User: The target is a carrier domain-containing protein from Hymenobacter.

Target sequence: MLPIQQQVYSYLPIRSTFTTKLASSSRFSEDLGMDQTDFFELVIRLENLYHVRIPDIELEQVRTADQLISCLNDQVVGQRWGCSLLMA

Starting nanobody, numbered sequentially: QVQLVESGGGLVQAGGSLRLSCAASGSSSTILVAGWYRQAPGKQRDFLAVINIVGNTDYADSVKGRFTISRDNAKNTAYLQMNSLKVEDTAVYYCAAIIWRSDVGYYWGQGTQVTVSS

Backbone model:
């Protein structure tokens, strides 16, 4: 199984609207052109793969690959109350 | 440095077949997602097909049933098998990929010409 960091990127849709740069700070909607359906599909696939559930209130804060990776890591390793975005 | 290189383009008669290849260069690089696109003169670049590292695929309606995307992870290569080619398939074909090497990146190939003659 790929590391979480790589696995998040493997489920991204490729679109002609991507800029020439893709980075962990890229925003799913504004930079990668993902709509709400694209985002929830990405999240559901990752939750199913890792057998975790990210609370909806934490998902509402997620805008970038970095943030999603952080939330997944927190759920998989069970380290903190919610993802780092809510606890920082 | 990571590069994507397309190959397999050329001239083919209508009804024929071609297989395009898209190989990622660079030691320890991994294609996470690969897609194929095409652009005819004076037209926008059109999506054709996409495959991710676990084998999920999707296709544009215009090529379903005629084109098949595949990958060989050991060769770090994606393929587009194009069957039943038509004159309107004439275009420059591009691959694009999300590639991991030490960080994530998004890359385009240089393009390969496909010409379908009647």
């Amino acid at each position: 199984m790929l590391p979480i960091q790589q696995q998040v990127y493997s489920y991204l849709p490729i679109r002609s609207t991507f800029t020439t740069k893709l980075a962990s700070s890229s925003r799913f909607s504004e930079d990668l052109g993902m709509d709400q359906t694209d985002f929830f599909e990405l999240v559901i696939r990752l939750e199913n793969l890792y057998h975790v559930r990210i609370p909806d209130i934490e998902l509402e804060q997620v805008r970038t690959a970095d943030q999603l990776i952080s939330c997944l890591n927190d759920q998989v390793v069970g380290q903190r109350w919610g993802c780092s975005l809510l606890m920082a | 440095q990571v590069q994507l290189v397309e190959s397999g383009g050329g001239l083919v008669q209508a009804g024929g077949s071609l297989r395009l290849s898209c190989a990622a260069s660079g030691s320890s690089s991994t294609i996470l997602v690969a897609g194929w696109y095409r652009q005819a003169p004076g037209k926008q670049r059109d999506f054709l097909a996409v495959i991710n590292i676990v084998g999920n695929t999707d296709y544009a309606d215009s090529v379903k049933g005629r084109f098949t995307i595949s990958r060989d992870n050991a060769k770090n290569t994606a393929y587009l098998q194009m069957n039943s080619l038509k004159v309107e398939d004439t275009a420059v074909y591009y691959c694009a990929a999300i590639i991991w090497r030490s960080d994530v990146g998004y890359y385009w190939g240089q393009g390969t010409q496909v010409t379908v003659s009647s």

Model: All structures and binding outcomes here are computed, not measured.

User: If V104Y, G105A and Y106W are adopted in the nanobody, are they worth keeping?

Model: No, predicted binding declines sharply. In the starting CDR3, Val104 rests against target Tyr9, Leu22 and Ala23, Gly105 grazes Leu22, and Tyr106 meets Phe18 and Leu22. The variant has no reliable pose. Enlarging all three may crowd this patch, but none can be blamed individually.

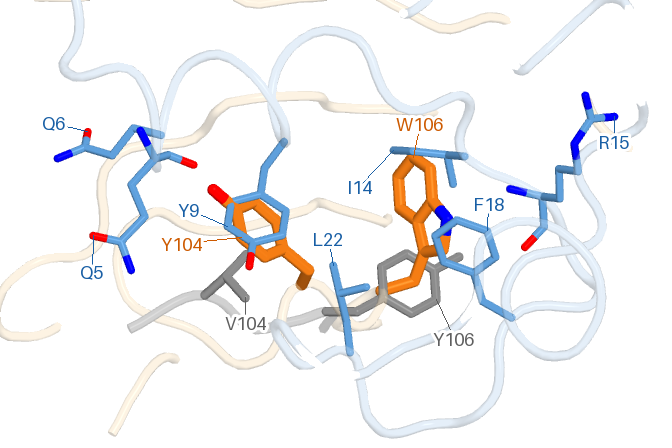
V104Y and Y106W overlaid on the starting pose, with old side chains gray, new ones orange, and target residues, including Tyr9, Phe18 and Leu22, blue. These views use one predicted model apiece and draw its polar contacts as dashes; some don't hold up in repeat predictions, and the text doesn't count them.

User: Is D103G a downgrade from the baseline?

Model: Yes, a large predicted downgrade, with no dependable placement on the target. Asp103 in CDR3 has no stable target contact to lose, so the contacts do not explain this.

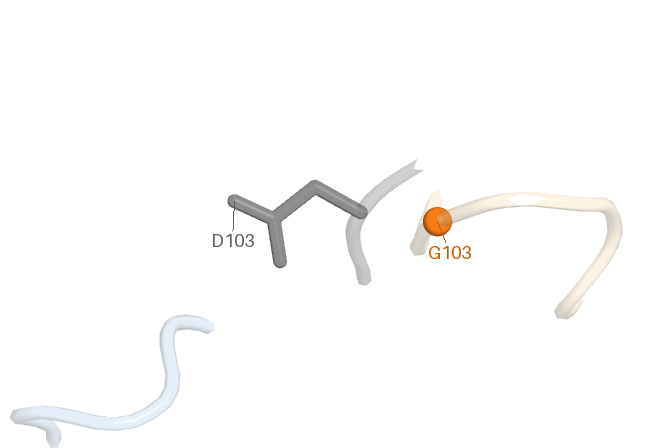
D103G, with no target residue near enough to draw.

User: Does V104A improve affinity?

Model: No, expected affinity drops steeply, and the pose becomes uncertain. Alanine offers less hydrophobic surface to target Tyr9, Leu22 and Ala23, and this starting loop may depend on valine's extra reach.

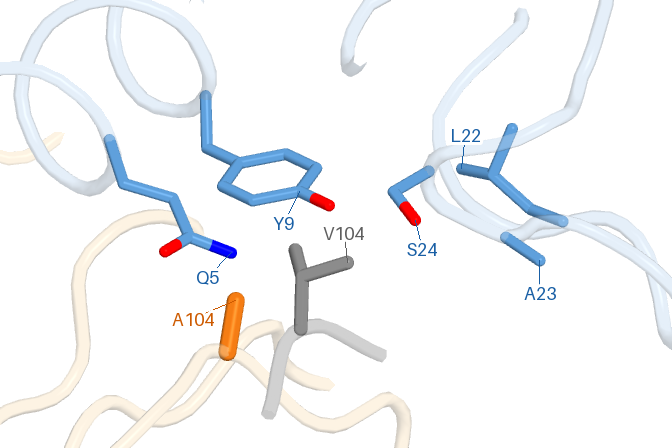
V104A beside target Tyr9, Leu22 and Ala23.

User: Is the variant with I98L, W100F and Y106P better, worse or the same?

Model: Much worse in the prediction, with no settled pose. All three alter CDR3 contacts: Ile98 with target Leu12, Ile14 and Leu22, Trp100 with Gln5, Gln6 and Tyr9, and Tyr106 with Phe18 and Leu22. Proline also removes a backbone NH, though the effects cannot be separated.

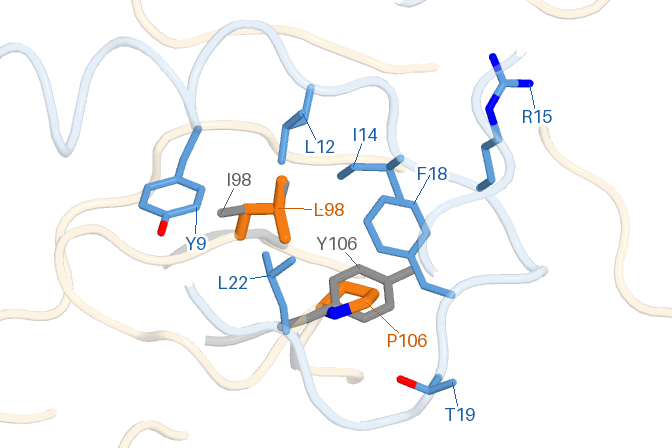
I98L and Y106P overlaid on the starting pose, near target Leu12, Ile14, Phe18 and Leu22.

User: True or false: N56D changes binding very little.

Model: False; modelled binding deteriorates. Asn56 in CDR2 only brushes target Tyr11 and Arg45. Aspartate forms a salt bridge with Arg45, but the nanobody's Asn52 loses its hydrogen bond to the backbone of target Ser10. The charge pair apparently does not repay that loss.

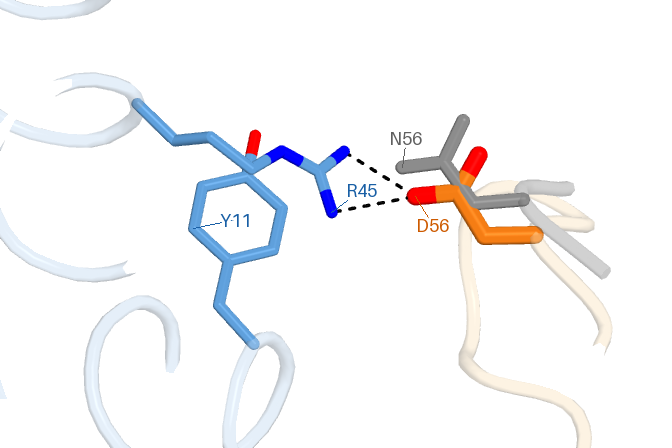
N56D with target Tyr11 and Arg45.

User: I only have budget for improvements. Does combining N52L, A97I and Y106R qualify?

Model: It doesn't; predicted binding falls far, and no trustworthy pose emerges. Leucine cannot make Asn52's side-chain hydrogen bond to target Ser10, and arginine brings charge to hydrophobic Phe18 and Leu22. Either could matter, as could enlarging CDR3's Ala97, which has no lasting target contact.

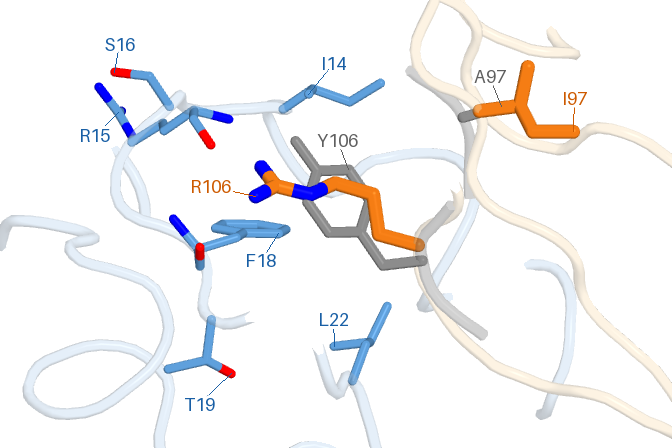
Y106R and A97I overlaid on the starting pose, near target Ile14, Phe18 and Leu22.

User: Would G105S be worth keeping?

Model: No, computed binding declines. Glycine lightly touches target Leu22, while serine finds no consistent partner. Its hydroxyl seems to add nothing useful, although so faint a lost contact explains little.

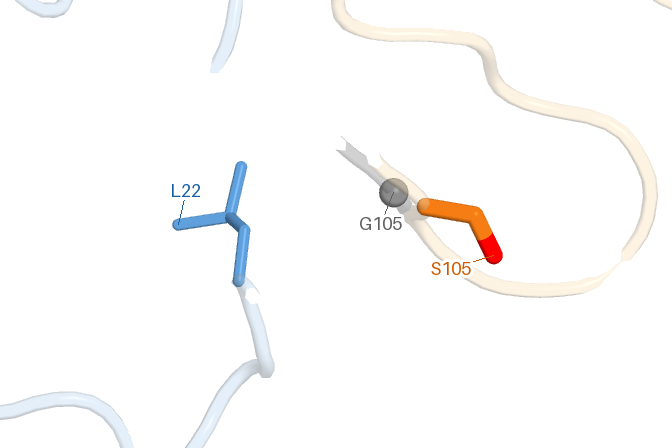
G105S near target Leu22.

User: Should T57I with I98L and Y106F count as a downgrade?

Model: Yes, it is a predicted downgrade. Position 57 in CDR2 stays out of regular contact. Leu98 keeps target Leu22 but loses Leu12 and Ile14. Phe106 retains Phe18 and trades Leu22 for Ile14, while the nanobody's framework Tyr37 gains Phe18. Reduced packing at 98 is a plausible cause, but it is not isolated.

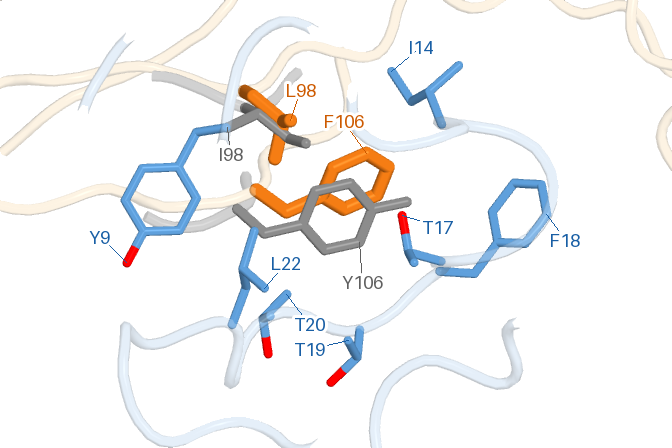
Y106F and I98L with target Ile14, Phe18 and Leu22.

User: Do N56I, I98L and W100F together improve affinity?

Model: No, modelled affinity drops greatly, leaving the pose unresolved. Isoleucine removes a polar group near target Tyr11 and Arg45, leucine moves the side-chain branch beside Leu12 and Ile14, and phenylalanine offers Gln5, Gln6 and Tyr9 a smaller ring. Any of these may contribute.

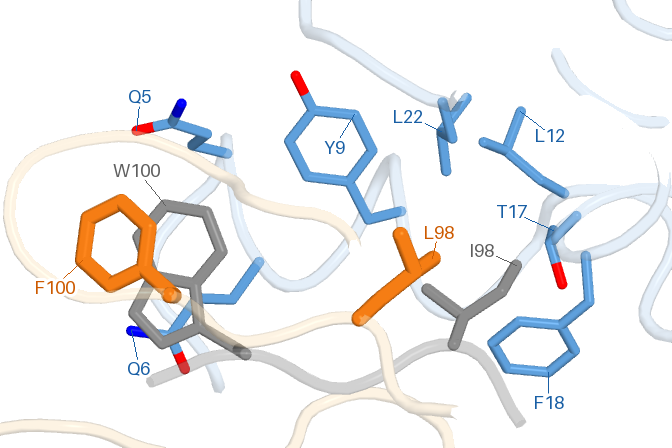
I98L and W100F near target Gln5, Gln6, Tyr9, Leu12 and Leu22.

User: How does V50M with W100N and Y106V compare with the baseline?

Model: It is predicted to be far worse, without a credible pose. Methionine lengthens CDR2's Val50, which lies against target Ile14. The other replacements remove the aromatic rings facing target Tyr9 and Phe18, probably sacrificing considerable packing.

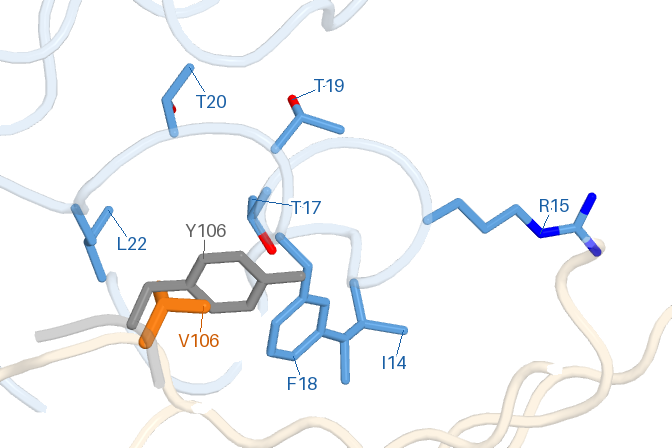
Y106V near target Ile14, Phe18 and Leu22.

User: True or false: A96Y makes little difference.

Model: False; expected binding deteriorates severely, and the nanobody cannot be placed with confidence. Ala96, at the base of CDR3, just reaches target Ile14. There may be no room for a tyrosine ring.

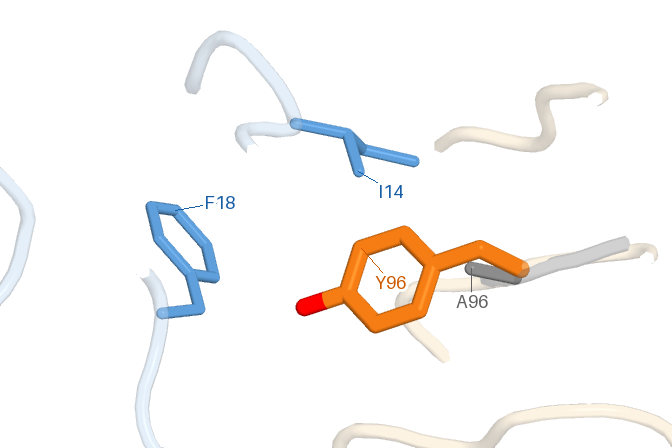
A96Y overlaid on the starting pose, near target Ile14 and Phe18.

User: Does A34D with G35D and G105K earn a place in my budget?

Model: No, computed binding goes far down, with no clear pose. Ala34 and Gly35 in CDR1 skim target Ile14, as Gly105 does Leu22. All three replacements put charge beside hydrophobic side chains, where shedding water is likely to be costly.

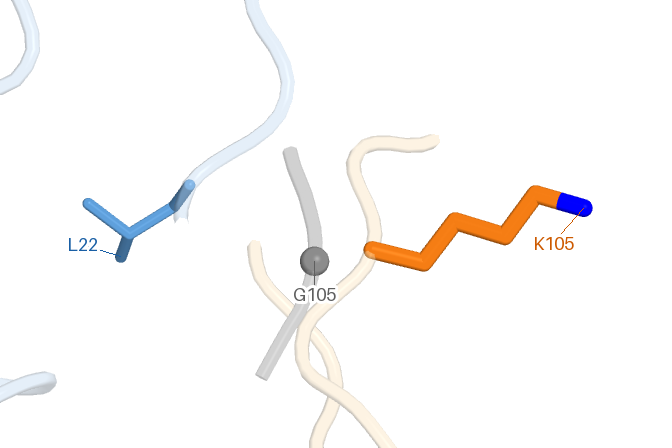
G105K near target Leu22.

User: If A34I, G105F and Y106F are adopted, are they worth keeping?

Model: Yes, predicted binding improves, and all three enter the baseline. Ile34 still only grazes target Ile14. Phe105 lies against Lys21, whose long carbon chain can support a ring. Phe106 keeps Phe18 and Leu22, adds Ile14 and Thr19, and makes a backbone-to-backbone hydrogen bond with Thr20.

Nearby, the nanobody's Asp103 gains a salt bridge with target Lys21, Tyr107 meets Thr20, and Trp108 meets Ser16, while Val50 loses Ile14 and Val104 loses Ala23. CDR3 appears to fit the target loop more fully. No single replacement gets the credit, and Y106F also appears in an earlier losing variant.

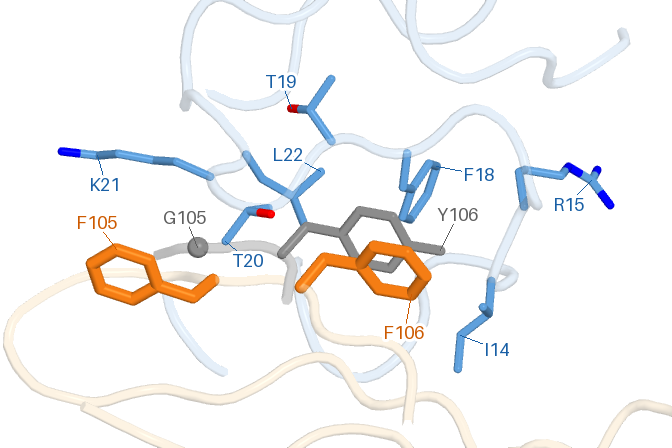
Y106F and G105F with target Ile14, Phe18, Thr19, Thr20, Lys21 and Leu22.

User: Is V33I with N52R and I53L a downgrade from that baseline?

Model: Yes, a major one in the prediction, with no secure pose. Val33 in CDR1 contacts target Ser10 and Ile14, Asn52 bonds to the Ser10 backbone, and Ile53 in CDR2 contacts Leu2. Arginine may be too long to preserve that bond, though the other replacements could also disturb the fit.

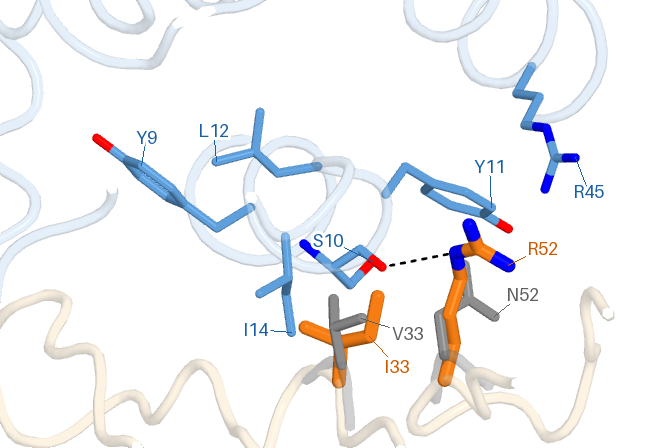
V33I and N52R near target Ser10, Tyr11, Ile14 and Arg45.

User: Does V54N improve affinity?

Model: Yes, predicted affinity improves, and it joins the baseline. Val54 in CDR2 simply leans on target Tyr11, whereas asparagine hydrogen-bonds to both Gln7 and Tyr11. An amide can donate and accept such bonds, which seems to suit this polar stretch of helix.

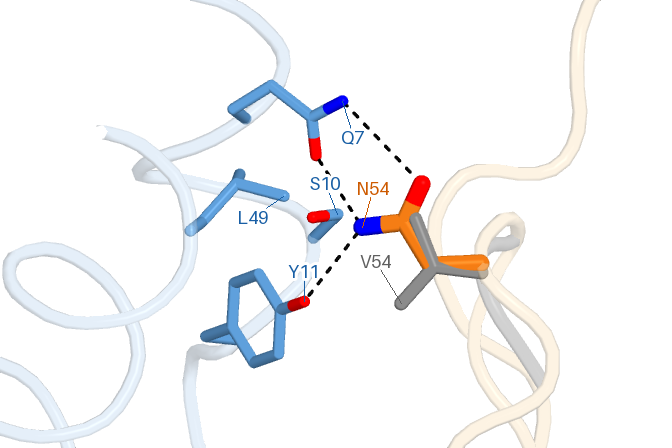
V54N with target Gln7, Ser10, Tyr11 and Leu49.

User: Is the variant with N56D, D103G and V104A better, worse or the same?

Model: Better, according to the prediction, so all three are kept. Asp56 preserves the hydrogen bond and packing that Asn56 now has with target Tyr11. Gly103 gives up the Lys21 salt bridge and hardly reaches that residue. Ala104 loses packing against Leu22 but keeps Tyr9 and a backbone hydrogen bond with Leu22. The nanobody's Asn52 gains contact with target Tyr11, while Ile98 loses Ile14.

These contacts do not clearly explain the gain. Each replacement fares worse alone in the starting design, so their effects evidently depend on one another or on the updated baseline. With CDR3 now held through its backbone, its side chains at 103 and 104 may matter less.

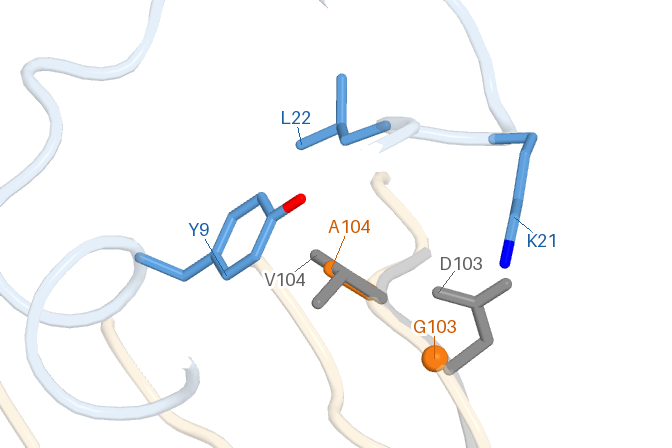
V104A and D103G with target Tyr9, Lys21 and Leu22.

User: Which design is best overall?

Model: That last variant, carrying A34I, V54N, N56D, D103G, V104A, G105F and Y106F. It is predicted to bind far better than the start, with a confidently modelled interface.

Final sequence: QVQLVESGGGLVQAGGSLRLSCAASGSSSTILVIGWYRQAPGKQRDFLAVININGDTDYADSVKGRFTISRDNAKNTAYLQMNSLKVEDTAVYYCAAIIWRSGAFFYWGQGTQVTVSS

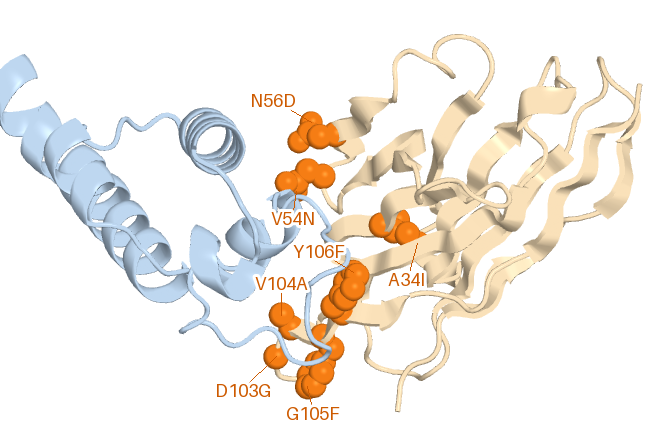
The final complex, with the target pale blue, the nanobody pale orange and the changed side chains as orange spheres.

User: What does this target want from a binder?

Model: Along the target helix, the predictions favor short polar side chains in CDR2: Asn52 bonding to the Ser10 backbone, Asn54 to Gln7 and Tyr11, and Asp56 to Tyr11. Hydrophobic residues pack alongside, with the nanobody's Leu32 and Val33 at target Ser10, Ile53 at Leu2, and Trp100 across Gln5, Gln6 and Tyr9.

At the target loop, they favor nonpolar surfaces and backbone pairing. The nanobody's Ile98 covers target Leu12 and Leu22, Tyr37 and Ala96 meet Ile14, Phe105 rests on Thr20 and Lys21, and Phe106 spans Ile14, Phe18 and Leu22. The backbones of binder positions 104 and 106 bond to target Leu22 and Thr20.

They disfavor tyrosine at 96 and serine at 105. Replacing Asn52, Ile98 or Trp100, or adding charge beside target Ile14 and Leu22, also looks risky, though that evidence comes only from combined replacements. A salt bridge is no guarantee of better predicted binding, and a replacement that loses alone can still belong in a better combination.